# Mutating a minibinder against a MarR family regulator

The target is a MarR family transcriptional regulator from Actinomycetota.

Target sequence: MTTDGTGDPPWLDETEQAVWRQYISVMRLLPDRLSASLSRAHGLTLIDYEVLARLSEAPLRRMRMTELAEGALLSKSRLSHQISRMEKEGLVRREPCETDGRGFFAVLTDQGWDKLLASVPLHVRDVRESFISPLSREQLVALGDALDVIGKGLEPGRG

Starting binder: MSAYEIIEEKHKKLMELIKKYDFGKDKEDIAKAVNQVAFYAKLKNSDVDVKSVASKLAKLVELLEENGKLTEEARKLAEEIIEEAKKFRRFV

Every structure and every effect on binding described here is computed rather than measured.

## K42R

Is K42R a help, a hindrance, or neither for binding the target? A help, the prediction says, so this candidate becomes the parent, the design on which further mutations are made.

In the binder's second helix, lysine 42 rests against target L117. Arginine keeps that contact and adds a salt bridge to target D114, while binder K27 picks up target L60. Arginine's broad charged tip suits a carboxylate, although the bridge may not be the whole reason for the gain.

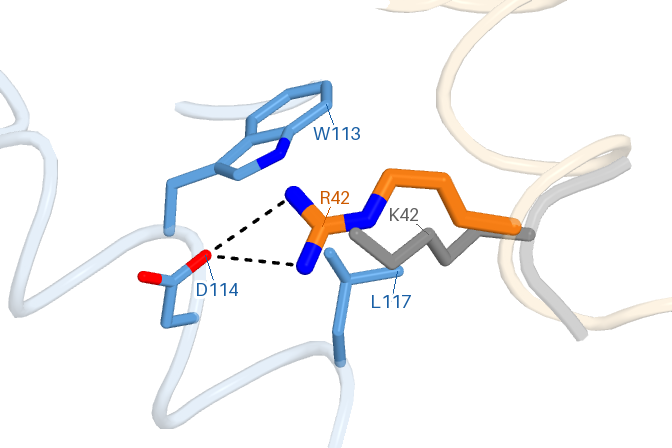
K42R beside target W113, D114 and L117, with the old side chain in gray, the new one in orange and target residues in blue. Throughout, dashed lines are the polar contacts of just the one model drawn; some don't hold up in repeat predictions, and the text doesn't count them.

## A31W

Is the binder predicted to bind better with A31W? No, far worse.

In the parent, this helix 2 alanine lies against target L60. With tryptophan, the model finds no reliable arrangement of the two proteins. A space that suits a methyl group probably cannot take a double ring.

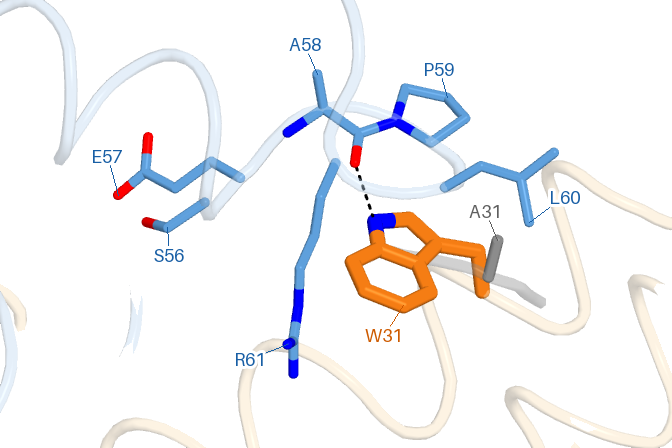
A31W with the target stretch from S56 to R61.

## F91Q

Will F91Q let the binder engage the target more strongly? No, less strongly, by the prediction.

F91, in the binder's C-terminal loop, touches target A53, E57 and V120. Glutamine leaves the binder's placement uncertain, perhaps because a polar amide is a poor partner for this largely nonpolar patch.

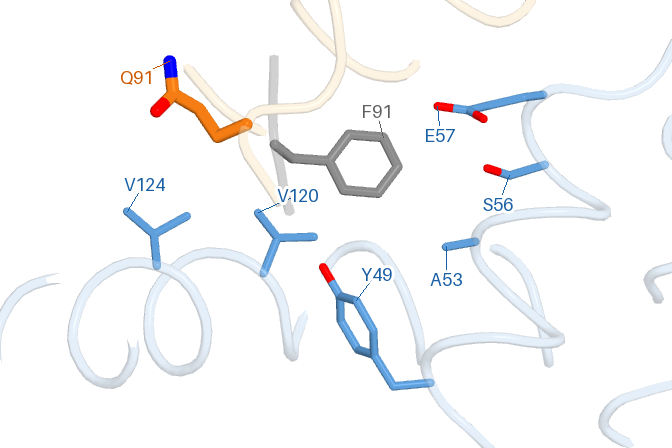
F91Q among target Y49, A53, S56, E57, V120 and V124.

## L43F

In the computational model, does L43F tighten or loosen the complex? It loosens it.

Leucine 43, on helix 2, nestles against target L117, V120 and P121. Phenylalanine is also hydrophobic, yet it yields no dependable binding geometry. The likely difficulty is shape, since a rigid, flat ring needs different room from a branched chain.

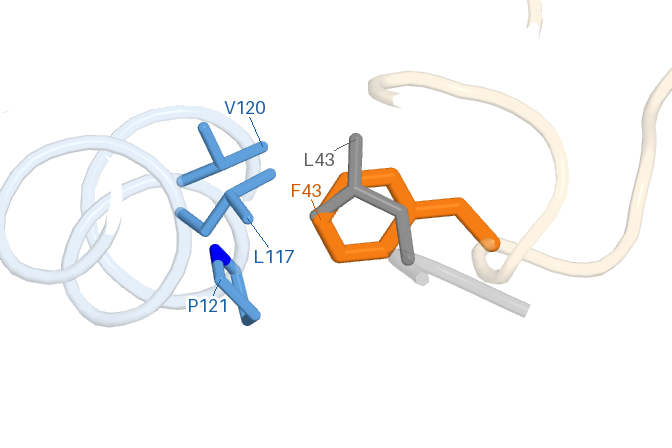
L43F facing target L117, V120 and P121.

## F39W

What is your verdict on F39W: help, hindrance or neither? A large hindrance to predicted binding.

From helix 2, F39 meets a hydrophobic cluster of target W113, L116, L117 and V120. With tryptophan, the binder cannot be placed with confidence, which suggests that phenylalanine already fills the available space.

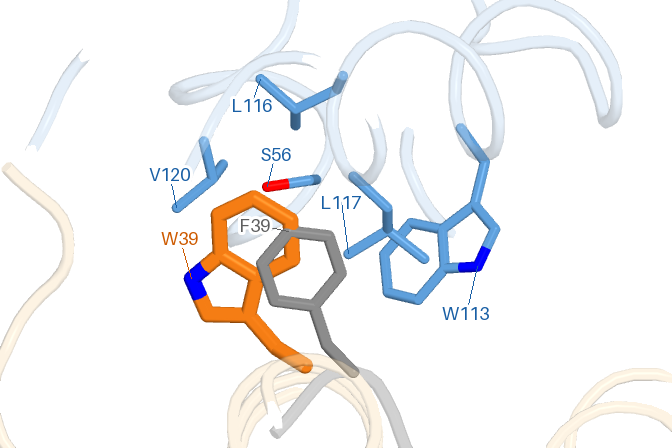
F39W with target S56, W113, L116, L117 and V120.

## K32W

Does the modelled binder bind better with K32W? Yes, far better, and the mutation joins K42R in the parent.

The helix 2 lysine only grazes target E57, whereas tryptophan forms a hydrogen bond to that residue's backbone. Nearby, binder Q36 gains a hydrogen bond to the backbone of target S56, and binder N35 meets target R61. Binder F91 leaves target A53, E57 and V120 and picks up H123. The indole's rigidly held NH may help seat the helix against the target's main chain.

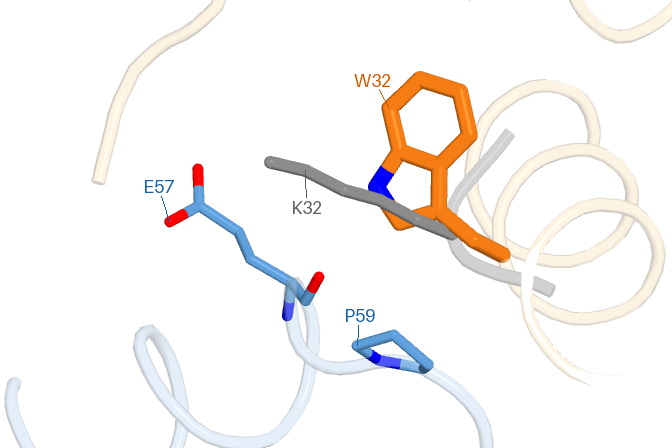
K32W next to target E57 and P59.

## R42F

Should we expect stronger engagement with R42F? No, the prediction is much weaker.

Phenylalanine still touches target L117 but cannot form the salt bridge to D114. Farther away, binder K27 loses target L60, and binder F91 loses target H123 and V124. Such distant losses suggest that the bulky ring disturbs how the whole binder sits, which could matter more than the missing charge.

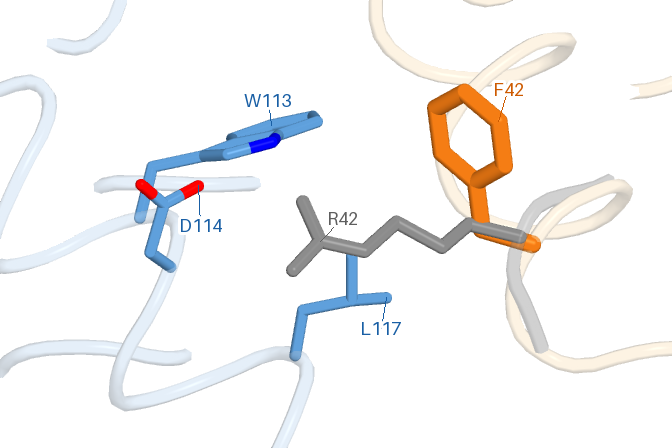
R42F alongside target W113, D114 and L117.

## K27L

Does K27L tighten or loosen the computed complex? It loosens it greatly.

Lysine 27, on helix 2, leans on target L60, while leucine finds no lasting partner. Binder H11 moves from target W113 to R61, binder Q36 loses its bond to target S56, and binder V92 leaves target A53. Binder K12 gains a salt bridge to target D110, but binder K19 comes near the likewise positive target R62. Leucine may simply lack lysine's reach.

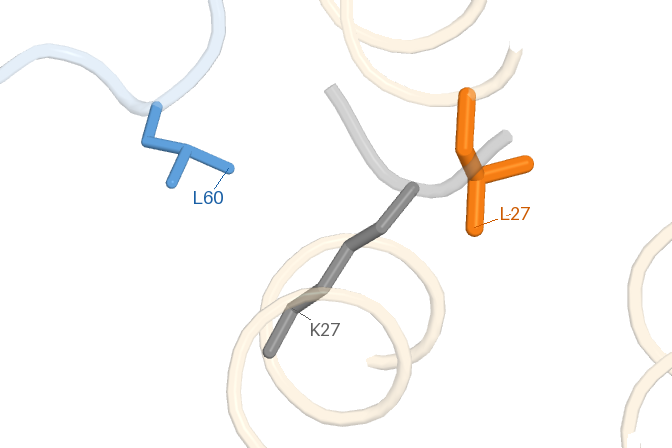
K27L shown with target L60.

## V92M

Would you call V92M a help, a hindrance or neither? A hindrance, in the model.

The binder's last residue contacts target A53 and E57 as valine, and A53 and R54 as methionine. Meanwhile, binder N35 loses target R61, and binder Q36 loses its bond to target S56. The longer chain seems to find a new neighbor at the expense of contacts along helix 2.

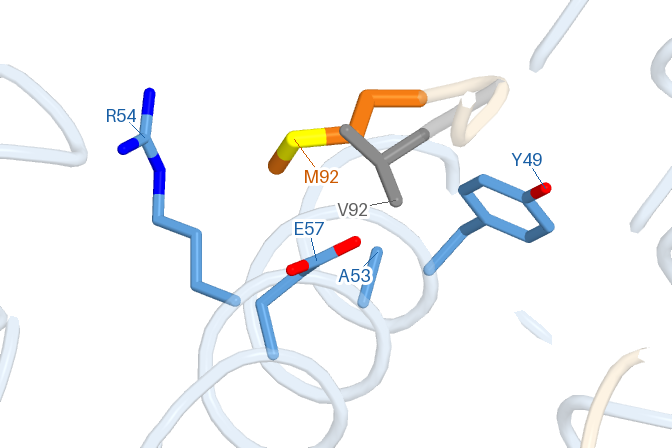
V92M near target Y49, A53, R54 and E57.

## R90V

Is predicted binding better with R90V? No, it is much worse.

Arginine 90, in the terminal loop, only brushes target E57, and valine makes fuller contact with target A53 and E57. However, binder N35 loses target W113, binder V92 loses target A53, and binder Q36 no longer bonds to target S56. Drawing this position onto the target may pull more useful contacts apart.

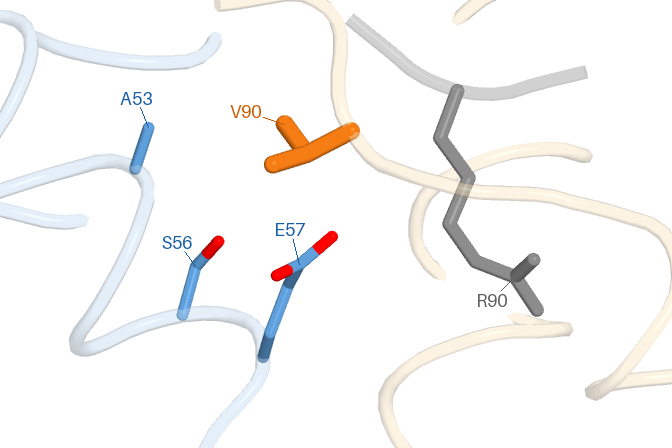
R90V with target A53, S56 and E57, the old binder superimposed on the new pose.

## V92I

Will V92I let the binder hold the target more strongly? No, about as strongly in the prediction, so the parent keeps valine.

Isoleucine retains target A53 and gives up E57, with no changes elsewhere. Both side chains branch close to the backbone, which plausibly makes them interchangeable here.

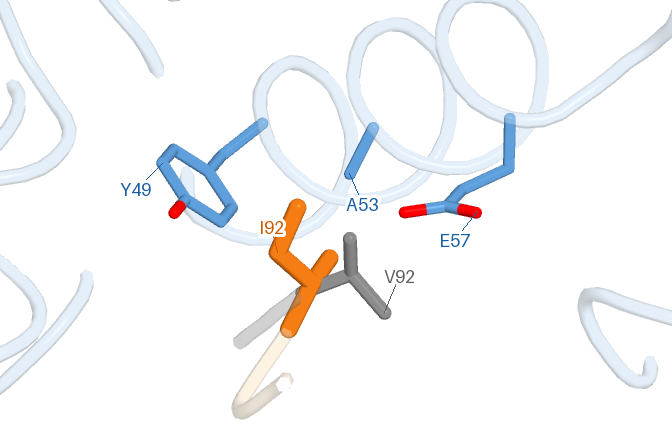
V92I beside target Y49, A53 and E57.

## A31V

Is the modelled complex tighter or looser with A31V? Much looser.

Alanine fits against target L60, but valine leaves no trustworthy bound structure. As both a modest enlargement and tryptophan fare badly, helix 2 probably passes too close to the target loop to allow much more than a methyl group.

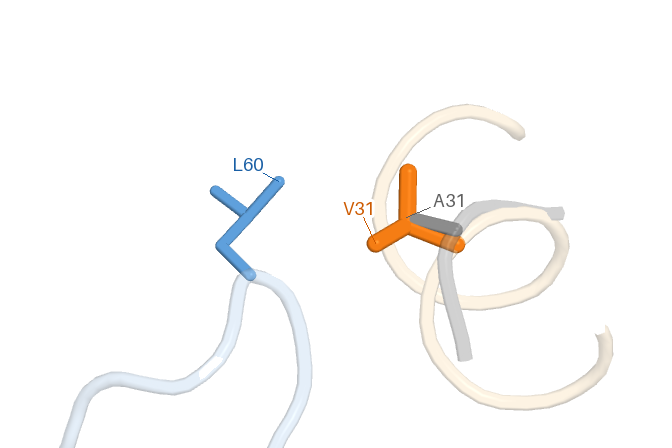
A31V opposite target L60.

## R42A

Does R42A help predicted binding, hinder it, or neither? Neither, really, and arginine stays in the parent.

Alanine still touches target L117. The salt bridge to target D114 disappears, as do the contacts of binder N35 with target R61 and binder Q36 with target S56. The contacts do not explain why these losses cost so little. The bridge is evidently dispensable in this parent, which points to bulk as the trouble with phenylalanine.

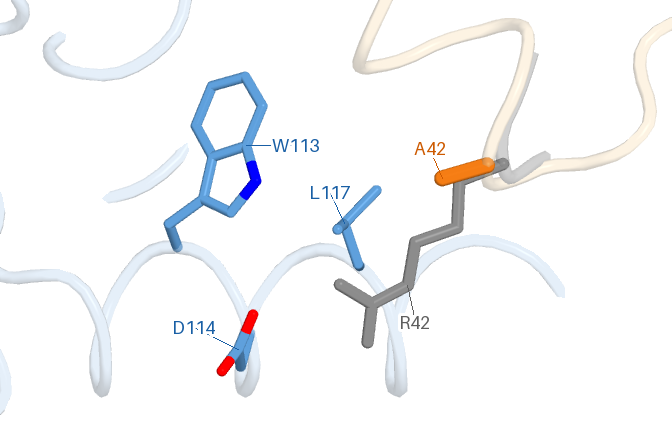
R42A with target W113, D114 and L117.

## F91I

Does the binder bind better with F91I? Yes, better by the prediction, and this candidate becomes the parent.

Phenylalanine lies on target H123, V124 and V127, whereas isoleucine settles against A53, L116 and V120. Binder V92 in turn leaves target A53 for H123 and V124, and its backbone forms a hydrogen bond to target Y49. The smaller, still hydrophobic side chain appears to let both terminal residues find a better fit.

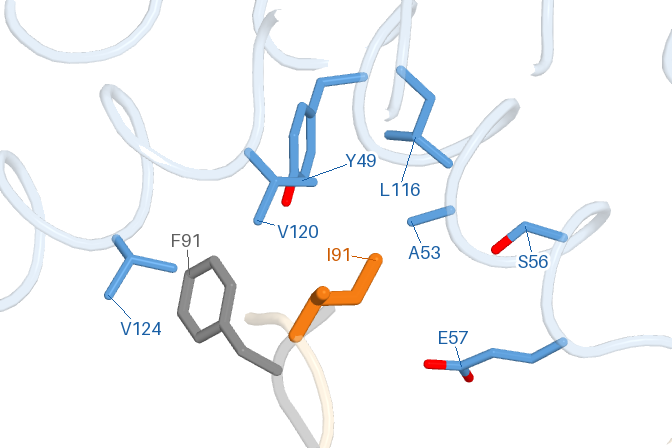
F91I among target Y49, A53, S56, E57, L116, V120 and V124.

## Y40F

Will Y40F make the binder engage more strongly? No, far less strongly in the model.

Tyrosine 40, on helix 2, makes only glancing contact with target E57. Phenylalanine has no stable target contact, and binder Q36 loses its bond to target S56. The hydroxyl may support the local geometry, but these small changes do not account for so large a drop.

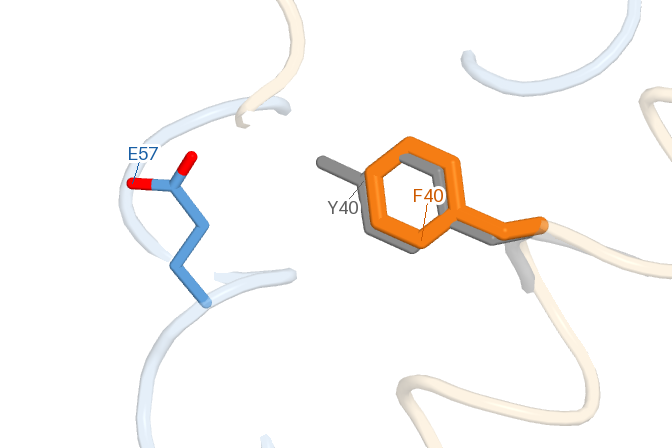
Y40F near target E57.

## What the target wants from a binder

The best candidate overall is K32W+K42R+F91I, which has a confidently modelled interface and is predicted to bind far better than the start.

Final binder: MSAYEIIEEKHKKLMELIKKYDFGKDKEDIAWAVNQVAFYARLKNSDVDVKSVASKLAKLVELLEENGKLTEEARKLAEEIIEEAKKFRRIV

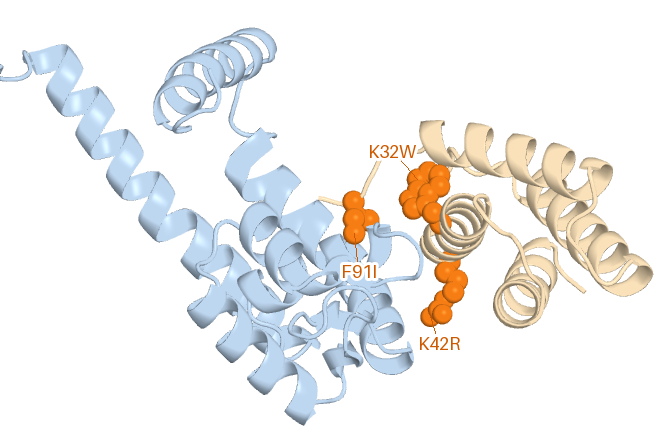
The whole final complex, with the target in pale blue, the binder in pale orange and the side chains of K32W+K42R+F91I as orange spheres.

The predictions favor closely fitted hydrophobic side chains on the target helix bearing W113, L116, L117 and V120. Binder F39 and L43 cover this surface, with H11 and N35 also touching target W113. At its edge, binder position 42 does well with arginine beside target D114, though alanine serves about equally.

Along target S56 to R61, they favor a tiny side chain at binder position 31 and a long lysine at 27, both against target L60, with binder E28 on target P59. Binder W32, the largest single gain, bonds to the target backbone, as does Q36. Binder position 40 prefers tyrosine to phenylalanine despite its slight contact.

In the binder's terminal loop, they favor keeping R90, followed by compact, branched hydrophobic residues: isoleucine at 91 and valine at 92, where isoleucine also passes in the earlier parent.

The predictions disfavor extra bulk at binder positions 31, 39 and 43, phenylalanine at 42, leucine at 27, valine at 90, polar glutamine at 91 and long methionine at 92. On this target, a side chain's fit appears to count for more than added hydrophobic surface.